# Mutations in a minibinder against dihydroorotate dehydrogenase

The target is dihydroorotate dehydrogenase from Pseudomonadota, possibly a single domain of it.

Target sequence: MNDAKNALVVGADRLGNIPDLLKSHQIAIRQHISGRDPAHQKKTLNLPSGTHLVILLTDFLGHNVMKSFRNAAQKAGVPVLVCKRSVSSVHQALTQNGFA

The site consists largely of loops, with some adjoining helix. It combines basic side chains (R14, R36, K84, R85), acidic ones (D13, D59) and nonpolar ones (F60, L61). A 76-residue minibinder faces it with its second and third helices.

Starting binder: MKNLTAKEFYELFGEIKTLFENKQYDEFSPLLFDLNTALIDAAAKGKLKKERKEFKDILDYYIEKYYDVTDAKDNQ

Folding the sequences together gives this model.
Amino acid sequence: MNDAKNALVVGADRLGNIPDLLKSHQIAIRQHISGRDPAHQKKTLNLPSGTHLVILLTDFLGHNVMKSFRNAAQKAGVPVLVCKRSVSSVHQALTQNGFA
Amino acid sequence: MKNLTAKEFYELFGEIKTLFENKQYDEFSPLLFDLNTALIDAAAKGKLKKERKEFKDILDYYIEKYYDVTDAKDNQ
Repeated sequence: MNDAKNALVVGADRLGNIPDLLKSHQIAIRQHISGRDPAHQKKTLNLPSGTHLVILLTDFLGHNVMKSFRNAAQKAGVPVLVCKRSVSSVHQALTQNGFA
Repeated sequence: MKNLTAKEFYELFGEIKTLFENKQYDEFSPLLFDLNTALIDAAAKGKLKKERKEFKDILDYYIEKYYDVTDAKDNQ
């Protein structure tokens, strides 16, 4: 039985200790999209299939790219965590949204 | 933020410097990454050919400094 959640992480190029935090919460990073990837600046986006959660690292992400992924998550009915690129911010967002 | 001129980039980089020096990271980071997006947009349109490398180097410098800030928080 697979209880792991699959996350799309958007923002930054380097995640520091965030992957270890997510692993400790049974969250696998299905895909990480750089906040500097030009391919995602101007396109309507579809989330990867099987995405249970979108994590936006907003202090390493431009406003328009952030809106695009937030809109895509809303259309797919997938929850969004709005965080800074830090373990404490991601941990707080996970706790506040029941990913405990 | 779109269609920025070279003059506007230089002015906003002055603001970036001030915000970073003052540790005003909540204002610094969204402006920095919006400028990064604006430079990518200008490059896609074939604009700012003479200035692109300089502006990218400035952006990369501050982005790396900001990684230092956020990494320091995680190592505490």

All structures are predictions, and each effect comes from comparing computed interfaces rather than from measurement. Every round mutates the parent sequence, meaning the best design so far, and is judged against it.

## Round 1: E64Q+T70V

Binder E64 forms a salt bridge with target R14, while T70 rests on target F60 and hydrogen-bonds to R85. E64Q+T70V is expected to weaken the complex and is dropped. Q64 only grazes target R14, and V70 keeps the packing without the hydrogen bond. The lost polar contacts may outweigh a new bridge from binder D71 to target R14.

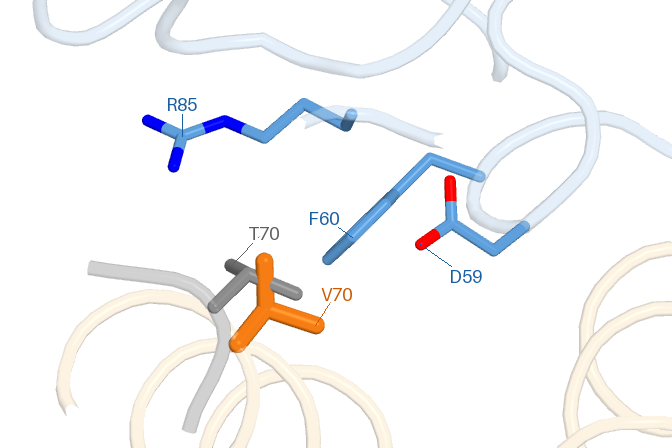
T70V beside target D59, F60 and R85, with the old side chain gray, the new one orange and target residues blue. In every panel, a dashed line is a polar contact in that particular model; the text follows the consensus of the predictions, so the two can differ.

## Round 2: S29K

Binder S29 lies against target D59. Predicted affinity for S29K is compromised, so the parent stands. K29 pairs with target D59 and touches F60, but brings positive charge near K84. Binder D26 loses its bridge to that lysine, so one ion pair probably comes at the expense of another.

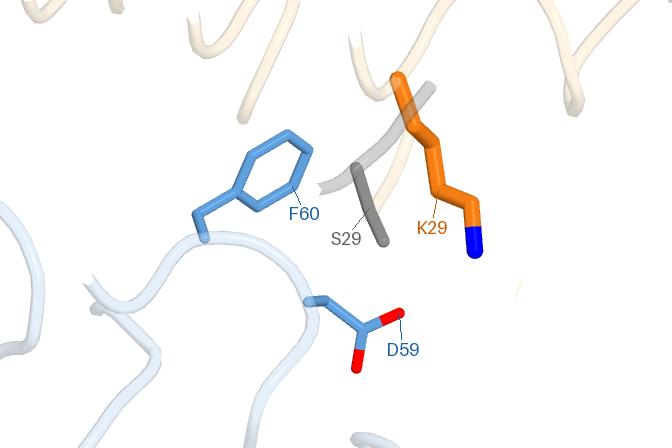
S29K beside target D59 and F60.

## Round 3: Y66H

Binder Y66 hydrogen-bonds to target D59 and packs against D59 and F60. The Y66H form is modelled to grip less tightly and is set aside. Histidine touches the same residues but bonds to the backbone of D59 instead. Its smaller, more polar ring may cover this surface less well.

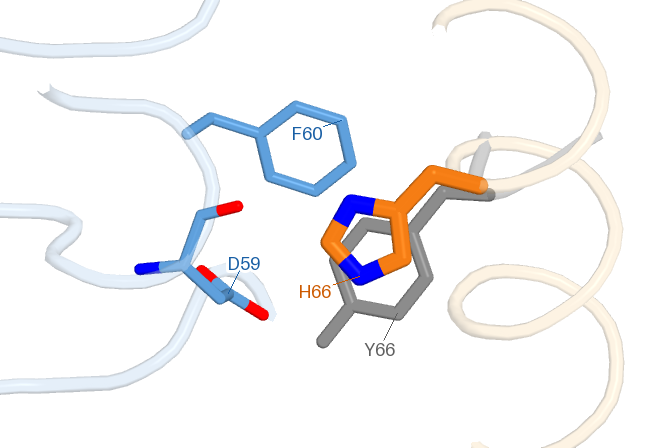
Y66H beside target D59 and F60.

## Round 4: D34Q+I40E+Y67K

Binder D34 bonds to the backbone of target H63, and I40 contacts target P38 and Q41. Binder Y67 lies among target A12, R14, F60 and R85, bonding to the D13 and R14 backbone. The computed outcome is a large loss, and the parent is kept. The variant cannot be placed reliably. Lysine near arginines and glutamate at a nonpolar contact are both plausible causes.

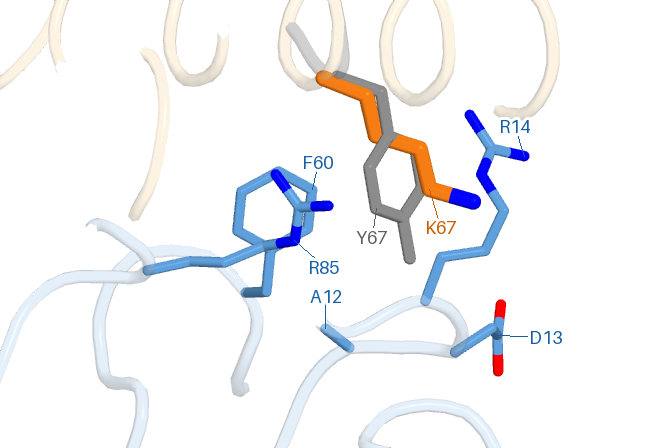
Y67K, laid onto the earlier design's pose, with target A12, D13, R14, F60 and R85.

## Round 5: T37V

Binder T37 packs against target Q41. No net effect on binding is predicted for T37V, which is not adopted. The similarly shaped valine merely brushes target Q41 and V65, suggesting that the threonine hydroxyl contributes little.

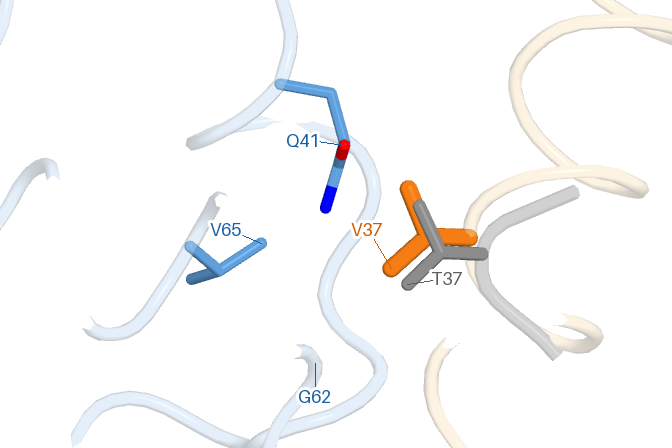
T37V beside target Q41, G62 and V65.

## Round 6: Y67E+D74E

Binder Y67 sits between target R14, F60 and R85. Binder D74 contacts target S86 and V87, bonding to the V87 backbone. The prediction is that Y67E+D74E strengthens binding, and it becomes the parent sequence.

E67 preserves the tyrosine's backbone bonds and adds a salt bridge to target R14 and a backbone hydrogen bond with R85. Binder D68 and D71 also pair with R14, while E74 repeats the aspartate's contacts. Extra negative charge probably suits these arginines despite nearby target D13, although neither mutation is tested alone.

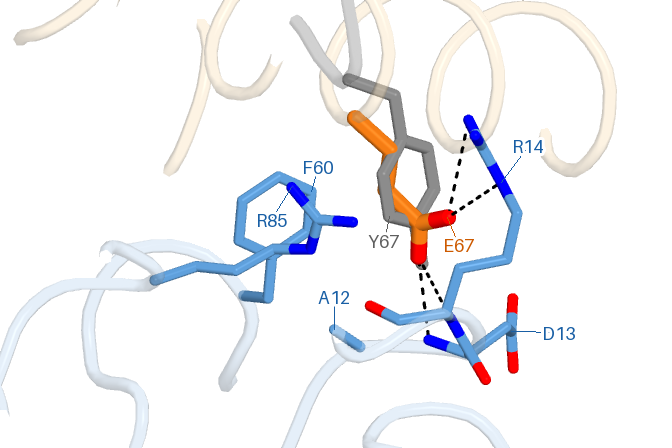
Y67E among target A12, D13, R14, F60 and R85.

## Round 7: P30K+I40E+D71N

Binder P30 has no persistent contact, I40 touches target P38 and Q41, and D71 bridges target R14 and R85. The combination is expected to weaken the complex greatly and is discarded. No dependable pose emerges. Neutralizing D71 may be costly, and I40E is shared with round 4, but neither is isolated.

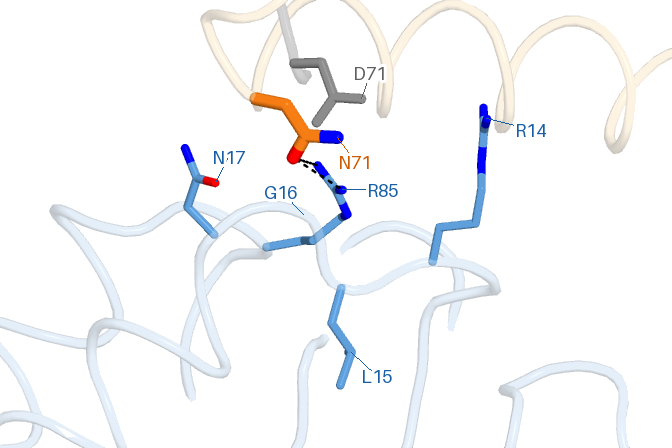
D71N with target R14, L15, G16, N17 and R85.

## Round 8: E74Q

Binder E74 lies on target S86 and V87 and bonds to the V87 backbone. Predicted affinity falls with E74Q, so glutamate stays. Glutamine loses that bond and only skims the surrounding loops. A carboxylate is probably the better acceptor for the backbone NH.

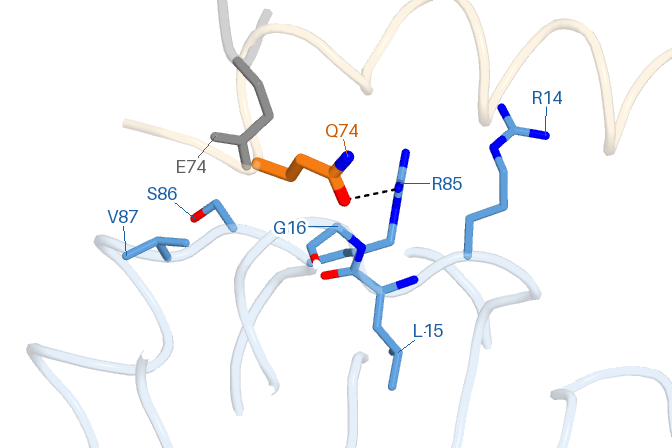
E74Q, with the old binder laid onto the new pose, near target R14, L15, G16, R85, S86 and V87.

## Round 9: D71Y

Binder D71 forms salt bridges with target R14 and R85. The D71Y form is computed to hold the target less tightly and is dropped. Tyrosine packs against target R14 and G16, which apparently cannot replace the charge pairing.

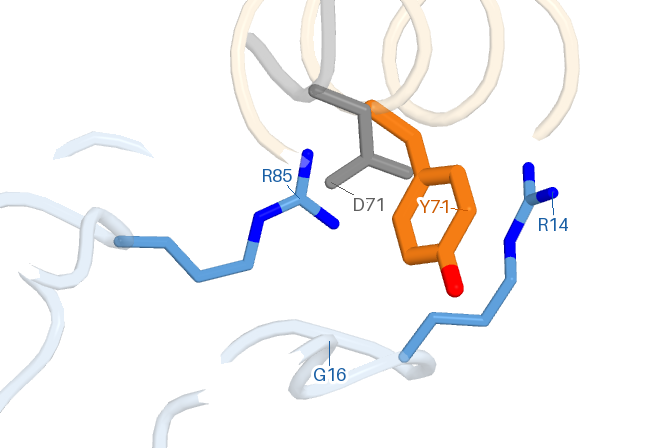
D71Y beside target R14, G16 and R85.

## Round 10: D60G+Y66I+E74I

Binder D60 pairs with target R36, Y66 covers target D59 and F60, and E74 bonds to the backbone of target V87. The modelled outcome is a loss, leaving the parent in place. G60 and I74 scarcely reach their partners, and I66 retains only target F60. Each loses a contact, and glycine may also loosen the helix, so the cost cannot be apportioned.

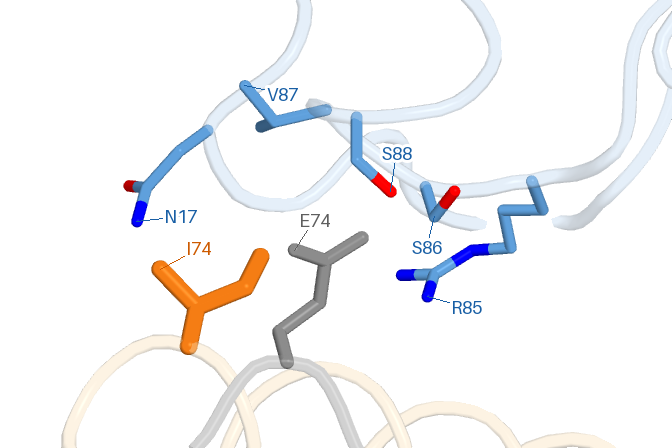
E74I near target N17, R85, S86, V87 and S88.

## Round 11: D60S

Binder D60 makes a salt bridge with target R36. Binding is predicted to be enhanced by D60S, which is carried forward. Serine hydrogen-bonds to the same arginine, while binder D71 loses its bridge to target R14. These contacts do not explain the gain, but suggest that this position needs no charge.

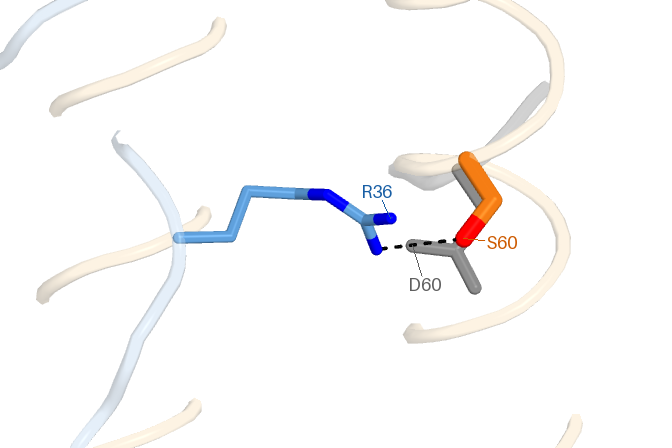
D60S beside target R36.

## Round 12: T37D+E64Q+T70V

Binder T37 now lightly touches target Q41 and N64, and E64 has a backbone hydrogen bond with target R14. Binder T70 contacts target F60 and bonds to R85. The three mutations are expected to strengthen binding, and all enter the parent sequence.

D37 packs against target Q41, G62 and N64, with backbone hydrogen bonds involving Q41 and N64, and binder D34 bonds to target H63. Q64 and V70 behave as in round 1, while binder S60 loses its bond to target R36 and E67 its bridge to R14. Since E64Q+T70V was unfavorable earlier, D37 is the likeliest contributor, though the background has also changed.

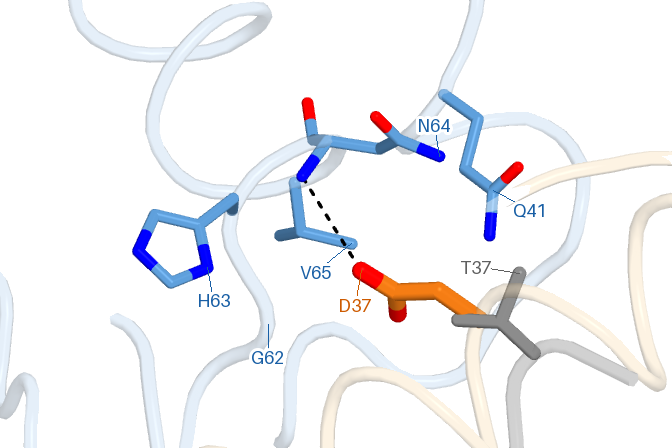
T37D among target Q41, G62, H63, N64 and V65.

## Round 13: Q64F+E67R+D71Y

Binder Q64 grazes target R14, and D71 again bridges target R14 and R85. Binder E67 contacts target A12, D13 and F60 and bonds to the D13 backbone. This combination is predicted to weaken the complex severely and is not kept. Its pose is too uncertain to interpret, but removing acids and adding arginine plausibly sets up repulsion with the target's arginines.

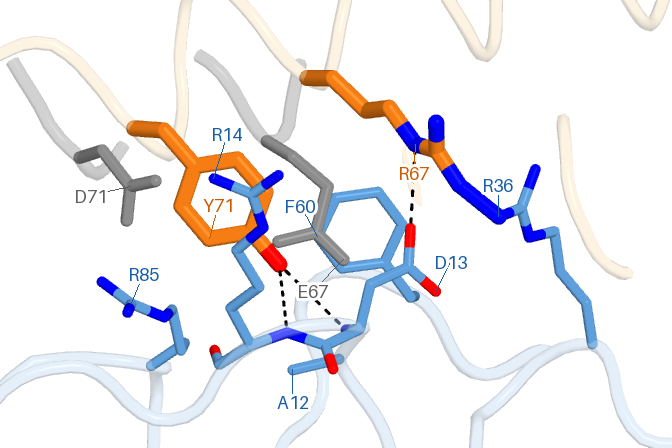
E67R and D71Y with target A12, D13, R14, R36, F60 and R85.

## Round 14: F33Y

Binder F33 packs against target D59, F60 and L61. Computed affinity for F33Y is reduced, so phenylalanine remains. Tyrosine touches target G35 in place of D59, and binder D37 loses its contact with target G62 and its bond to N64. The added hydroxyl may displace the helix.

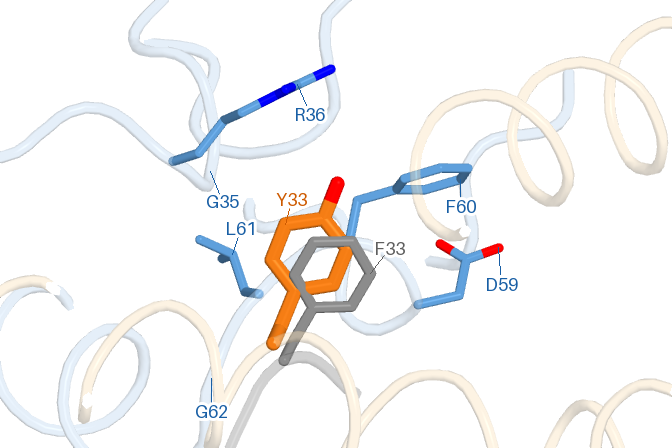
F33Y among target G35, R36, D59, F60, L61 and G62.

## Round 15: N36H

Binder N36 makes only glancing contact with target R36. The N36H form is predicted to grip less tightly and is set aside. Histidine packs on the arginine, but binder D37 loses the same contacts as in round 14, and binder I40 leaves target R36. The added bulk appears to disturb its neighbors.

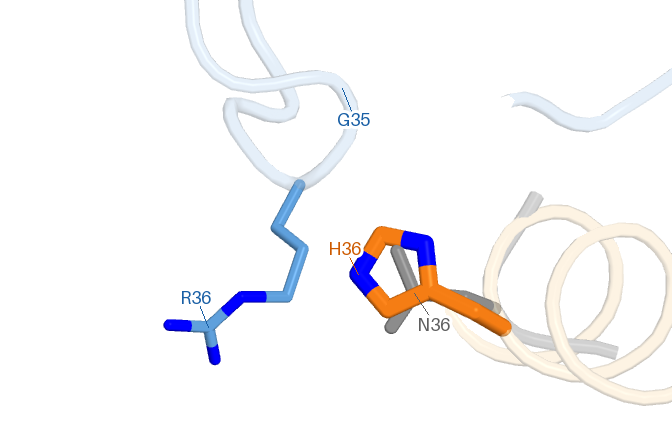
N36H beside target G35 and R36.

## Round 16: K2Q

Binder K2, in a loop, just reaches target N64. The predicted outcome for K2Q is essentially neutral, and the parent is retained. Glutamine makes no lasting contact, as fits a peripheral position, and a new bond from binder D37 to the target V65 backbone brings no evident benefit.

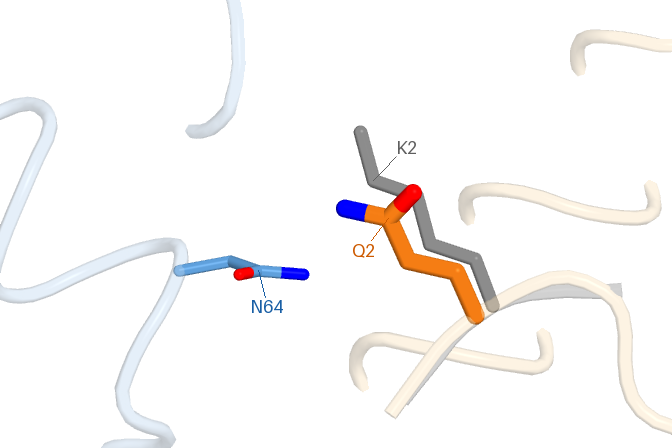
K2Q near target N64.

## Round 17: F33W+I63A+E74D

Binder F33 rests on target D59, F60 and L61, and I63 on target R36. Binder E74 contacts target S86 and bonds to the V87 backbone. Strong impairment of binding is predicted, and the variant is discarded.

W33 spreads onto target G35 and R36 and bonds to the D59 backbone, A63 loses its packing on R36, and D74 keeps the V87 bond. Binder D37 again loses its hold on target G62 and N64. An oversized ring and the lost isoleucine packing may both contribute.

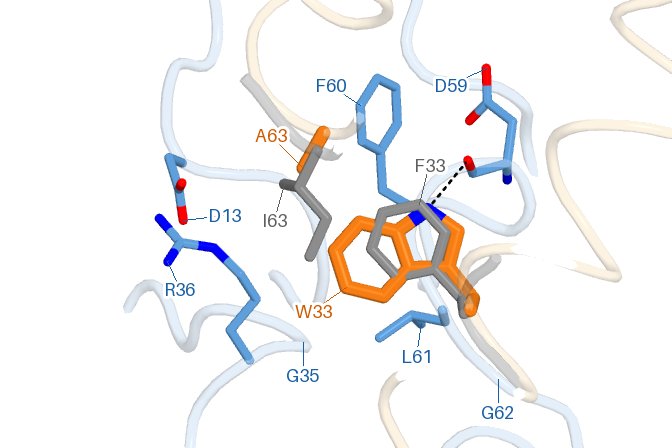
F33W and I63A with target D13, G35, R36, D59, F60, L61 and G62.

## The resulting design

The best design is that of round 12, carrying T37D+D60S+E64Q+Y67E+T70V+D74E. Its predicted binding is far better than the starting binder's, and its interface is modelled with confidence.

Final binder: MKNLTAKEFYELFGEIKTLFENKQYDEFSPLLFDLNDALIDAAAKGKLKKERKEFKDILSYYIQKYEDVVDAKENQ

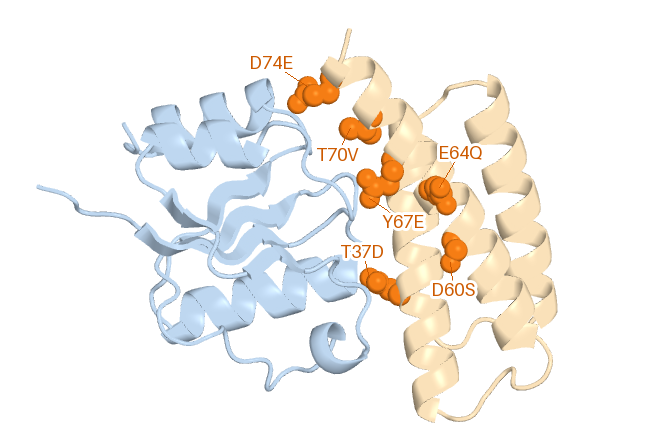
The final complex, with the target pale blue, the binder pale orange and side chains that differ from the start as orange spheres.

## What the target wants from a binder

The predictions favor an acidic third helix. Binder D68 and D71 meet the target's R14/R85 arginine pair, while E67 and E74 accept backbone hydrogen bonds from target D13 and V87. On the second helix, binder D26 pairs with target K84, and D34 and D37 engage target H63 and N64. Acid is not needed everywhere, since serine is preferred at binder position 60.

The favored packing has binder F33, Y66 and V70 around target F60, with binder I40 and I63 against target R36. The predictions argue against lysine at binder position 29, larger rings at 33, and histidine at 36 or 66. They also disfavor replacing the acids at 71 and 74. Positive charge at 67 and glutamate at 40 look risky, although both appear only in combinations.